Antibody Fv variants against a Caldivirga cyclophilin-like protein

The target is a cyclophilin TM1367-like domain-containing protein from Caldivirga, and the sequence used may cover just one domain of it.

Target sequence: MNVQSKAVVLKFQNGEVVVRLDMARSPITATRLLNALPVSTPFTRIGSLITIPLDLGSLPETFEVKARRGELCYRPNTKQLILATEDTQIGTRINPLGIVVSNIDLLDSIKPGIVTIIPVNIEGKAS

The site is formed mostly by loops and strands, with a small helical part, and mixes charged and nonpolar side chains. The binder is an antibody Fv.

Starting design: VH: EVTLKESGPALVKPTQTLTLTCTFSGFSLSTEIVLVGWIRQPPGKALEWLANILTNIDIYYNPSLKNRLTISKDTSKNQVVLTMTNMDPVDTATYYCARSGSGSYDVWGQGTMVTVSS VL: DIQMTQSPSSLSASVGDRVTITCLASEDIRYSLAWYQQKPGKAPKLLIYAADNLESGVPSRFSGSGSGTDYTLTISSLQPEDFATYYCQQNDFGYSTFGGGTKVEIK

Here is the predicted structure of the unmutated complex.
């Protein structure tokens, strides 16, 4: 049987990335994200972070304070999704959600605008 | 304090089906979504991952064993249940349940020894 | 299916020694690796998650490092309570694989 993985597509002006969700790391936040989709919203870029306003209402689920390149996280204290374009110390607790699995080089050229986020299922590999 | 306890038979005959139950205390499966796993360890050997369950539709099995495994959550009983079919003496092991936080098992049960012999 | 090769399978060391244990993944696992300690007759205990994050209550002499396929657990100054078996674990979007383990024995 094909393995189906939960994912989201982030559609930017100049292309899109697919983020495979890891339901194991922040399951409450990941579930709330999926229940809030689809959305279209203004976003911006602050240094190495793409920041997307979206209040999921989640409390911190982990003690992680660092995001890796291509990692999508929720930041409870600012009520934002964040997508790291490089390894970044956040300094506050974050809820990791998933990792970009396609088109990661796009992250280097994303500029502020509108992002559309859509839930999808993708074929993944069995572990 | 969150604790997990495995329960099930200590002795199973070859070809029989094993049913193991993991019961949570200090945490409610009906109000919280958490990933729960089963791991086994044959005597003197390495840990082997069997399955993870987030919801009754978000289930992950060890690919080499998936035809023999079924995992479910019974949130009303605060339990996770693992069933493993066609038991063989090589399946003799200590079976652990564990809760996953941040993708890693941060709370483990004490384990239950299952011996498979005729 | 991701394989984890852990080495060495065993080692002997003295109190105060620096100990290094390695895990090699069959493909890039993007820091999705944990380290566990297990003493005889006990359940494993989480030491390190997400490659380099120290679990709460774990002594600072334990550290994790690595990237891509190569990951390392380091004990900077081995203590008597550190004689145990250590396991790495890769976590791949709900799926998991453990390494074969490293037994750390007193010399």
């Amino acid at each position: 049987m094909n393995v189906q993985s939960k994912a989201v597509v982030l559609k930017f002006q100049n292309g899109e990335v697919v983020v495979r969700l890891d339901m194991a790391r922040s399951p409450i936040t990941a579930t709330r994200l999926l229940n809030a989709l689809p959305v279209s919203t203004p976003f911006t870029r602050i240094g190495s972070l793409i920041t997307i306003p979206l209040d999921l209402g989640s409390l911190p689920e982990t003690f992680e304070v660092k995001a890796r390149r291509g990692e999508l996280c929720y930041r409870p204290n600012t009520k934002q999704l964040i997508l790291a374009t490089e390894d970044t110390q956040i300094g506050t607790r974050i809820n990791p959600l998933g990792i970009v699995v396609s088109n990661i080089d796009l992250l280097d050229s994303i500029k502020p605008g509108i992002v559309t986020i859509i839930p999808v299922n993708i074929e993944g590999k069995a572990s | 304090e969150v604790t997990l306890k495995e329960s099930g038979p200590a002795l199973v005959k070859p070809t029989q089906t094993l049913t193991l139950t993991c019961t949570f205390s200090g945490f409610s499966l009906s109000t919280e979504i958490v990933l729960v796993g089963w791991i086994r360890q044959p005597p003197g050997k390495a840990l082997e991952w069997l399955a993870n369950i987030l919801t009754n539709i978000d289930i992950y099995y060890n690919p080499s064993l998936k035809n023999r495994l079924t995992i479910s959550k019974d949130t009303s009983k605060n339990q996770v249940v693992l069933t493993m079919t066609n038991m063989d003496p090589v399946d003799t092991a200590t079976y652990y349940c564990a809760r996953s936080g941040s993708g890693s098992y941060d709370v483990w049960g004490q384990g239950t020894m299952v011996t498979v012999s005729s | 299916d991701i394989q984890m090769t852990q080495s060495p399978s065993s080692l002997s060391a003295s109190v105060g020694d620096r100990v290094t244990i390695t895990c090699l993944a069959s493909e890039d696992i993007r820091y999705s690796l944990a380290w566990y300690q297990q003493k005889p007759g006990k359940a494993p205990k989480l030491l390190i998650y997400a490659a380099d994050n120290l679990e709460s209550g774990v002594p600072s002499r334990f550290s994790g490092s690595g990237s891509g396929t190569d990951y390392t657990l380091t004990i900077s100054s081995l203590q008597p309570e550190d004689f145990a078996t250590y396991y790495c674990q890769q976590n791949d979007f709900g799926y998991s694989t453990f390494g074969g383990g490293t037994k750390v024995e007193i010399k």

Binder residues are marked HC (heavy chain) or LC (light chain) and are numbered sequentially along each chain, not by an antibody scheme. On the target, the site takes in Lys6, much of Arg20 to Thr31 and Glu61 to Glu71, Pro96 to Ile99, and the C-terminal Ser127. All structures and effects here come from comparing computer predictions of the interface, not from measurements. Each design is made from, and compared with, the best one so far, called the working design.

The first design is HC Leu54Trp/LC Tyr49Arg. The leucine, in CDR-H2, rests against target Met23 and Pro27, and the framework tyrosine against target Glu64. Predicted binding is reduced, and the starting design stays. The variant cannot be placed reliably on the target. Added bulk or added charge could be responsible, but the two swaps cannot be separated.

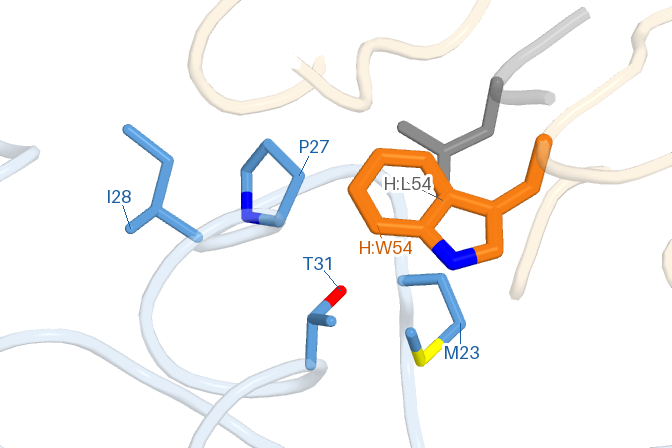
HC Leu54Trp near target Met23, Pro27, Ile28 and Thr31, with the old side chain in gray, the new one in orange and target residues in blue. The close-ups each come from a single predicted structure, whose polar contacts are dashed; some don't hold up in repeat predictions, and the text doesn't count them.

LC Asn91Gln lengthens a CDR-L3 side chain that has no consistent contact with the target. Predicted affinity rises sharply, and this becomes the working design. The glutamine has no consistent contact either, but the Fv shifts position. Target Arg68 trades its salt bridge with LC Asp52 for one with LC Asp28 and also meets LC Arg30, while LC Tyr49 reaches target Phe63. The benefit therefore seems indirect, perhaps because the extra methylene changes how the light chain sits.

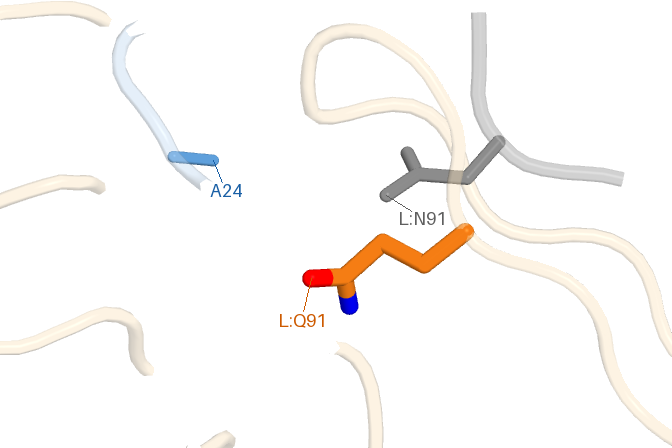
LC Asn91Gln, shown with target Ala24.

LC Asp52Trp replaces a CDR-L2 aspartate that still forms a salt bridge with target Lys66. The predicted effect is strongly negative, and no dependable binding mode emerges. Tryptophan cannot supply the negative charge, and its large ring may fit poorly at this polar spot.

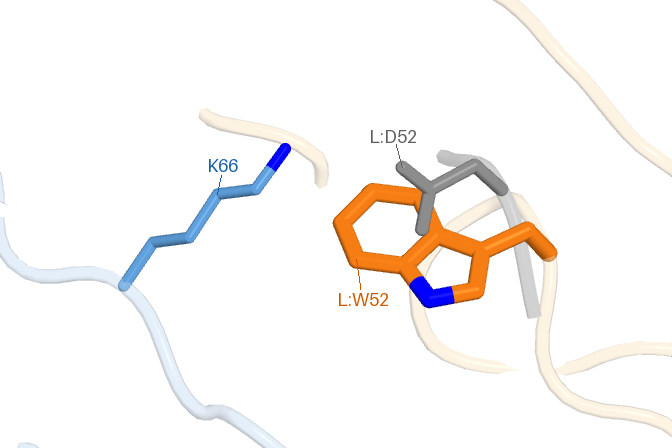
LC Asp52Trp beside target Lys66.

In LC Asp28Trp/LC Phe93Asp, the CDR-L1 aspartate being replaced pairs with target Arg68. The CDR-L3 phenylalanine lies across target Arg20, Leu21, Asp22 and Ile99, with a backbone hydrogen bond to Asp22. This design underperforms badly in silico, and its placement is uncertain. Plausible causes include the lost salt bridge, the lost aromatic packing and a new carboxylate beside target Asp22, though neither swap is tested alone.

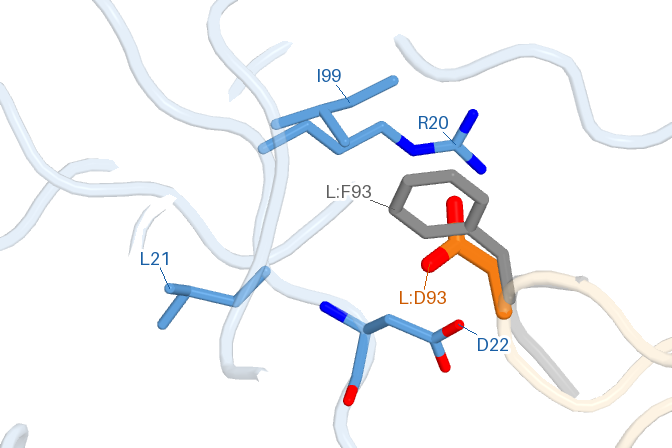
LC Phe93Asp, overlaid on the earlier design's pose, with target Arg20, Leu21, Asp22 and Ile99.

HC Ile57Val/LC Arg30Lys makes two conservative swaps. The CDR-H2 isoleucine touches target Met23, and the CDR-L1 arginine lies against target Arg68 and Ile99. Predicted affinity falls steeply. Lysine keeps both of the arginine's partners, whereas the shorter valine no longer holds a contact with the target. Lost packing on Met23 is a reasonable explanation, but lysine may also be an imperfect substitute for the broader arginine.

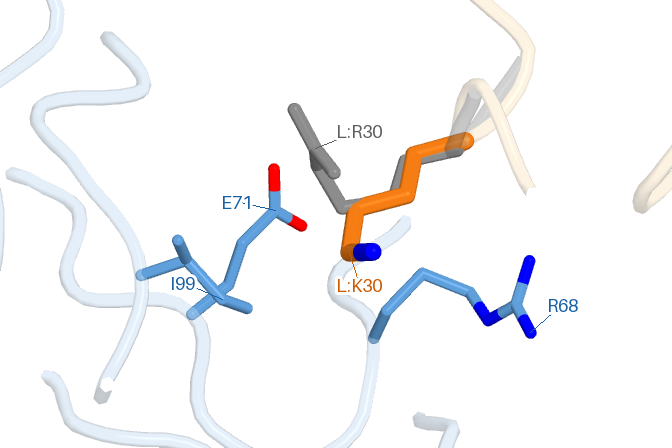
LC Arg30Lys with target Arg68, Glu71 and Ile99.

LC Asp28Tyr/LC Tyr95Gln replaces the aspartate paired with target Arg68 and a CDR-L3 tyrosine that touches target Ala126. Predicted binding is improved, and both swaps join the working design. LC Tyr28 lies against Arg68, and LC Gln95 contacts and hydrogen bonds to target Ser127. Meanwhile LC Arg30 and LC Tyr31 lose touch with Arg68, and the salt bridge from LC Asp52 to target Lys66 disappears. Aromatic rings pair well with arginine, and an amide suits a polar chain end, so either swap could account for the gain.

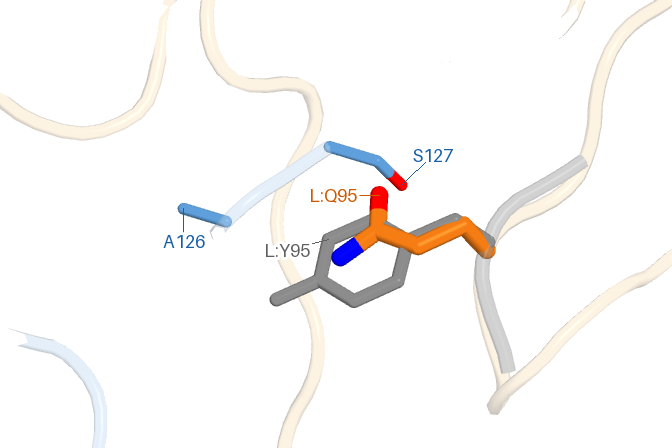
LC Tyr95Gln next to target Ala126 and Ser127.

LC Gln95Leu then replaces the glutamine that hydrogen bonds to target Ser127. Predicted binding is essentially unchanged, and glutamine is kept. Leucine still touches Ser127 without the hydrogen bond, which suggests that this bond contributes little or that nonpolar contact makes up for it.

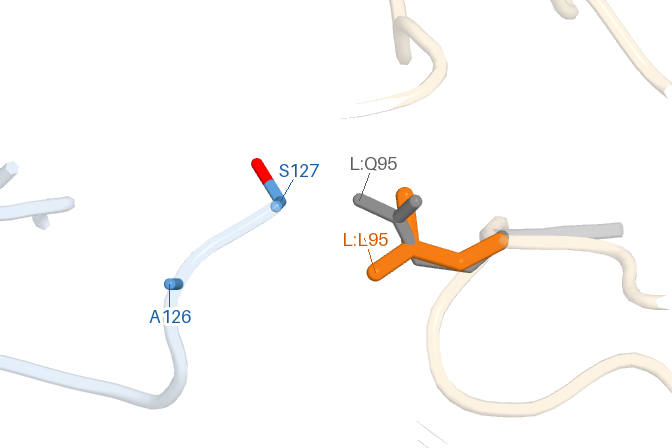
LC Gln95Leu with target Ala126 and Ser127.

LC Ser32Val, in CDR-L1, changes a serine that hydrogen bonds to target Arg25. The predicted effect is about neutral, so serine stays. Valine leans against Arg25 instead, and it appears that a small side chain can serve here through either kind of contact.

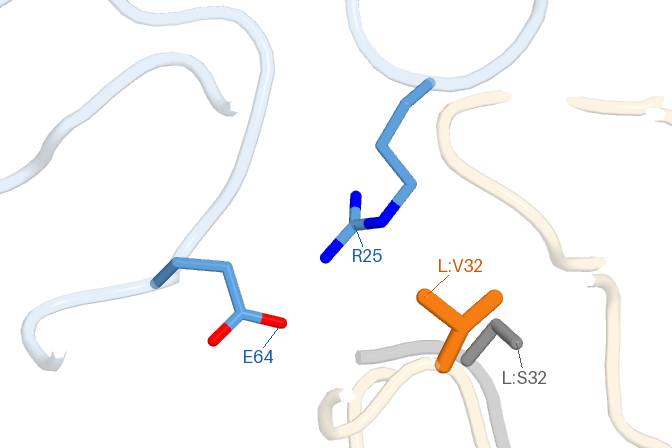
LC Ser32Val near target Arg25 and Glu64.

LC Asp92Arg reverses the charge of a CDR-L3 aspartate that sits close to another acid, target Asp22. Predicted binding is greatly reduced, and the complex has no well-defined arrangement. Although the swap might seem to relieve repulsion, target Arg25 is also nearby. A long, positive side chain could be repelled by it or could disturb the loop.

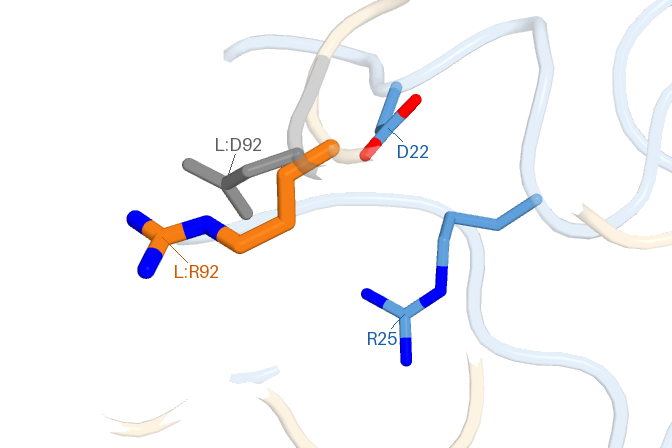
LC Asp92Arg with target Asp22 and Arg25.

LC Tyr28Glu/LC Gln95Thr changes the tyrosine lying on target Arg68 and the glutamine bonded to target Ser127. Predicted affinity falls. Neither new residue keeps a regular contact, so glutamate does not recover the salt bridge that aspartate made earlier. Threonine may be too short to reach the target's tail, but the share of each swap is unknown.

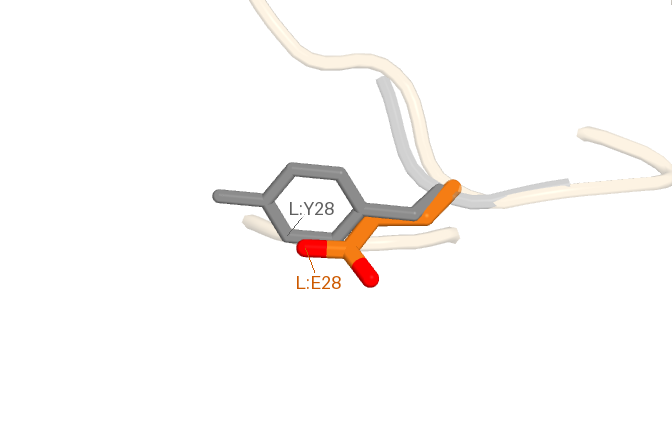
LC Tyr28Glu, with the old binder overlaid on the new pose and no target residue near enough to draw.

HC Leu35Pro/HC Ser102Lys alters two heavy-chain loops. The CDR-H1 leucine touches target Ala24, while the CDR-H3 serine makes a backbone hydrogen bond to target Arg25 and also bonds to the backbone of target Glu61. In silico, the pair underperforms by a wide margin and yields no trustworthy pose. Proline may distort its loop, lysine may be too long for the serine's place, or both.

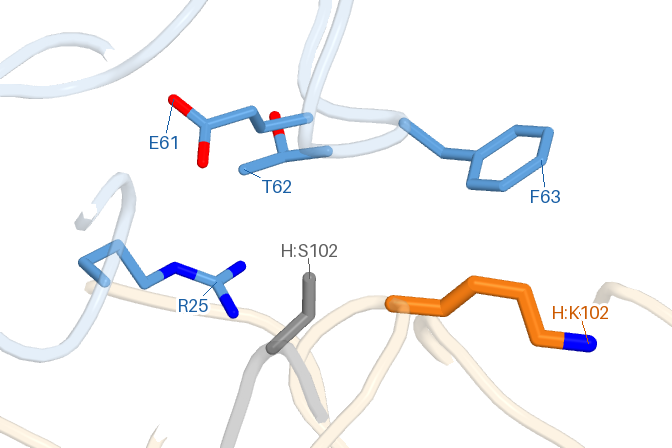
HC Ser102Lys among target Arg25, Glu61, Thr62 and Phe63.

HC Asp58Arg reverses the charge of the CDR-H2 residue that forms a salt bridge with target Lys6. The predicted effect is negative. The arginine lies against target Ala126 and Ser127 instead, HC Leu35 loses target Ala24, and LC Arg30 regains target Arg68. These new contacts probably do not repay the loss of the charge pair and the leucine's packing.

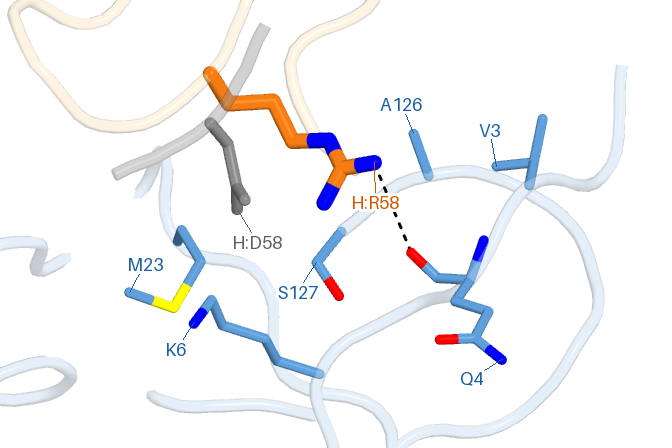
HC Asp58Arg with surrounding target residues, including Lys6, Met23, Ala126 and Ser127.

LC Tyr28Gln/LC Phe93Glu replaces the ring on target Arg68 and the ring spanning target Arg20, Leu21, Asp22 and Ile99. There is a large fall in predicted affinity, and the Fv cannot be positioned with confidence. Both designs with an acid at LC position 93 thus fare poorly, consistent with lost packing and repulsion from Asp22, although both also change LC position 28.

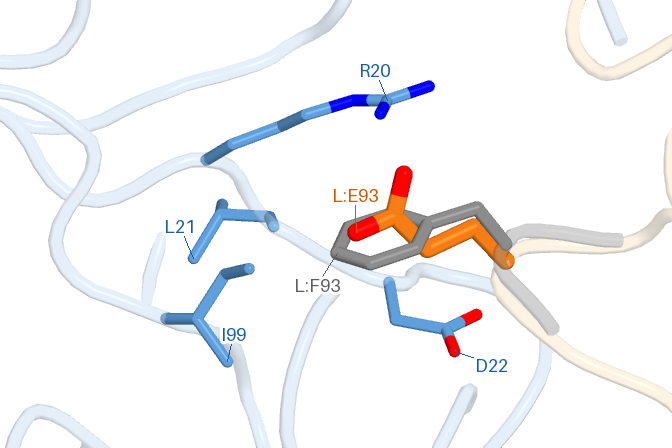
LC Phe93Glu, overlaid on the earlier design's pose, with target Arg20, Leu21, Asp22 and Ile99.

LC Tyr31Trp enlarges a CDR-L1 residue that contacts target Arg25, Glu64, Glu71 and Pro96 and hydrogen bonds to Glu71. Predicted binding is about the same, and tyrosine is retained. The tryptophan only grazes Glu64, and the contacts do not explain why giving up so much costs so little.

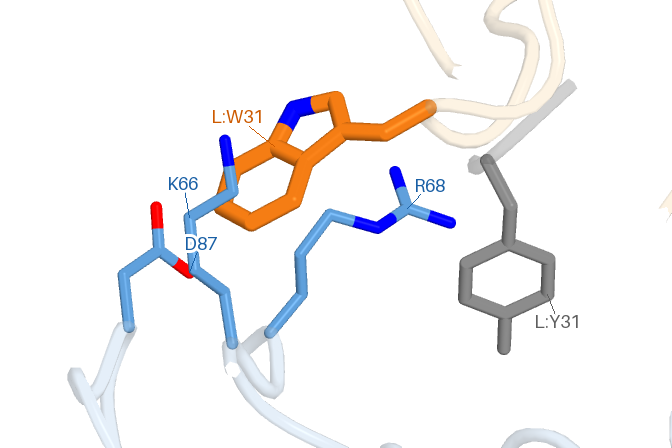
LC Tyr31Trp, with the old binder overlaid on the new pose, alongside target Lys66, Arg68 and Asp87.

LC Tyr49Leu changes the framework tyrosine that now rests on target Phe63. It outperforms the working design in silico and is carried forward. Leucine keeps the same partner, so the gain may reflect a better fit of a smaller, wholly nonpolar side chain against the phenyl ring.

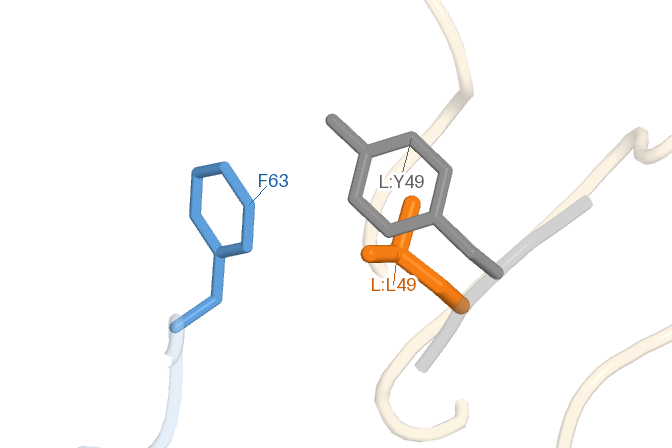
LC Tyr49Leu beside target Phe63.

The best design overall is LC Asp28Tyr/LC Tyr49Leu/LC Asn91Gln/LC Tyr95Gln, with the heavy chain unchanged. Its predicted binding is greatly improved over the start, and its interface is modelled with confidence. In this model LC Tyr28 also hydrogen bonds to target Arg68, and LC Gln91 makes a backbone hydrogen bond to target Arg25.

Final design: VH: EVTLKESGPALVKPTQTLTLTCTFSGFSLSTEIVLVGWIRQPPGKALEWLANILTNIDIYYNPSLKNRLTISKDTSKNQVVLTMTNMDPVDTATYYCARSGSGSYDVWGQGTMVTVSS VL: DIQMTQSPSSLSASVGDRVTITCLASEYIRYSLAWYQQKPGKAPKLLILAADNLESGVPSRFSGSGSGTDYTLTISSLQPEDFATYYCQQQDFGQSTFGGGTKVEIK

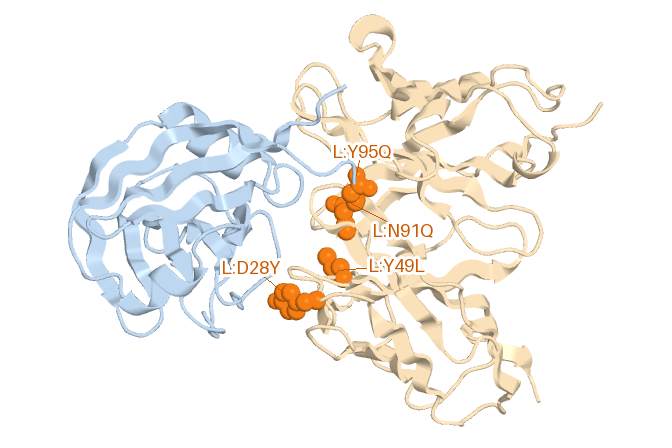
The whole final complex, with the target in pale blue, the binder in pale orange and side chains that differ from the start as orange spheres.

For this target, the predictions favor nonpolar and aromatic packing supported by a few polar contacts. On the light chain, the clearest preferences are glutamine over asparagine at position 91 and leucine over tyrosine at position 49, facing target Phe63. Paired swaps also point to aromatic rings at LC 28, against target Arg68, and at LC 93, over target Arg20 to Asp22 and Ile99. On the heavy chain, the favored design keeps Leu35, Leu54 and Ile57 on the patch formed by target Met23, Ala24 and Pro27, and the small Ser102 at the backbone of target Glu61, all tested only in pairs. A single swap supports keeping the acid at HC 58, opposite target Lys6.

The predictions tolerate tryptophan at LC 31, valine at LC 32 and leucine at LC 95. They argue against arginine at HC 58 or LC 92 and tryptophan at LC 52. Less certainly, they also disfavor acids at LC 93, arginine at LC 49, lysine at LC 30 or HC 102, proline at HC 35, and resizing the heavy-chain side chains that cover target Met23.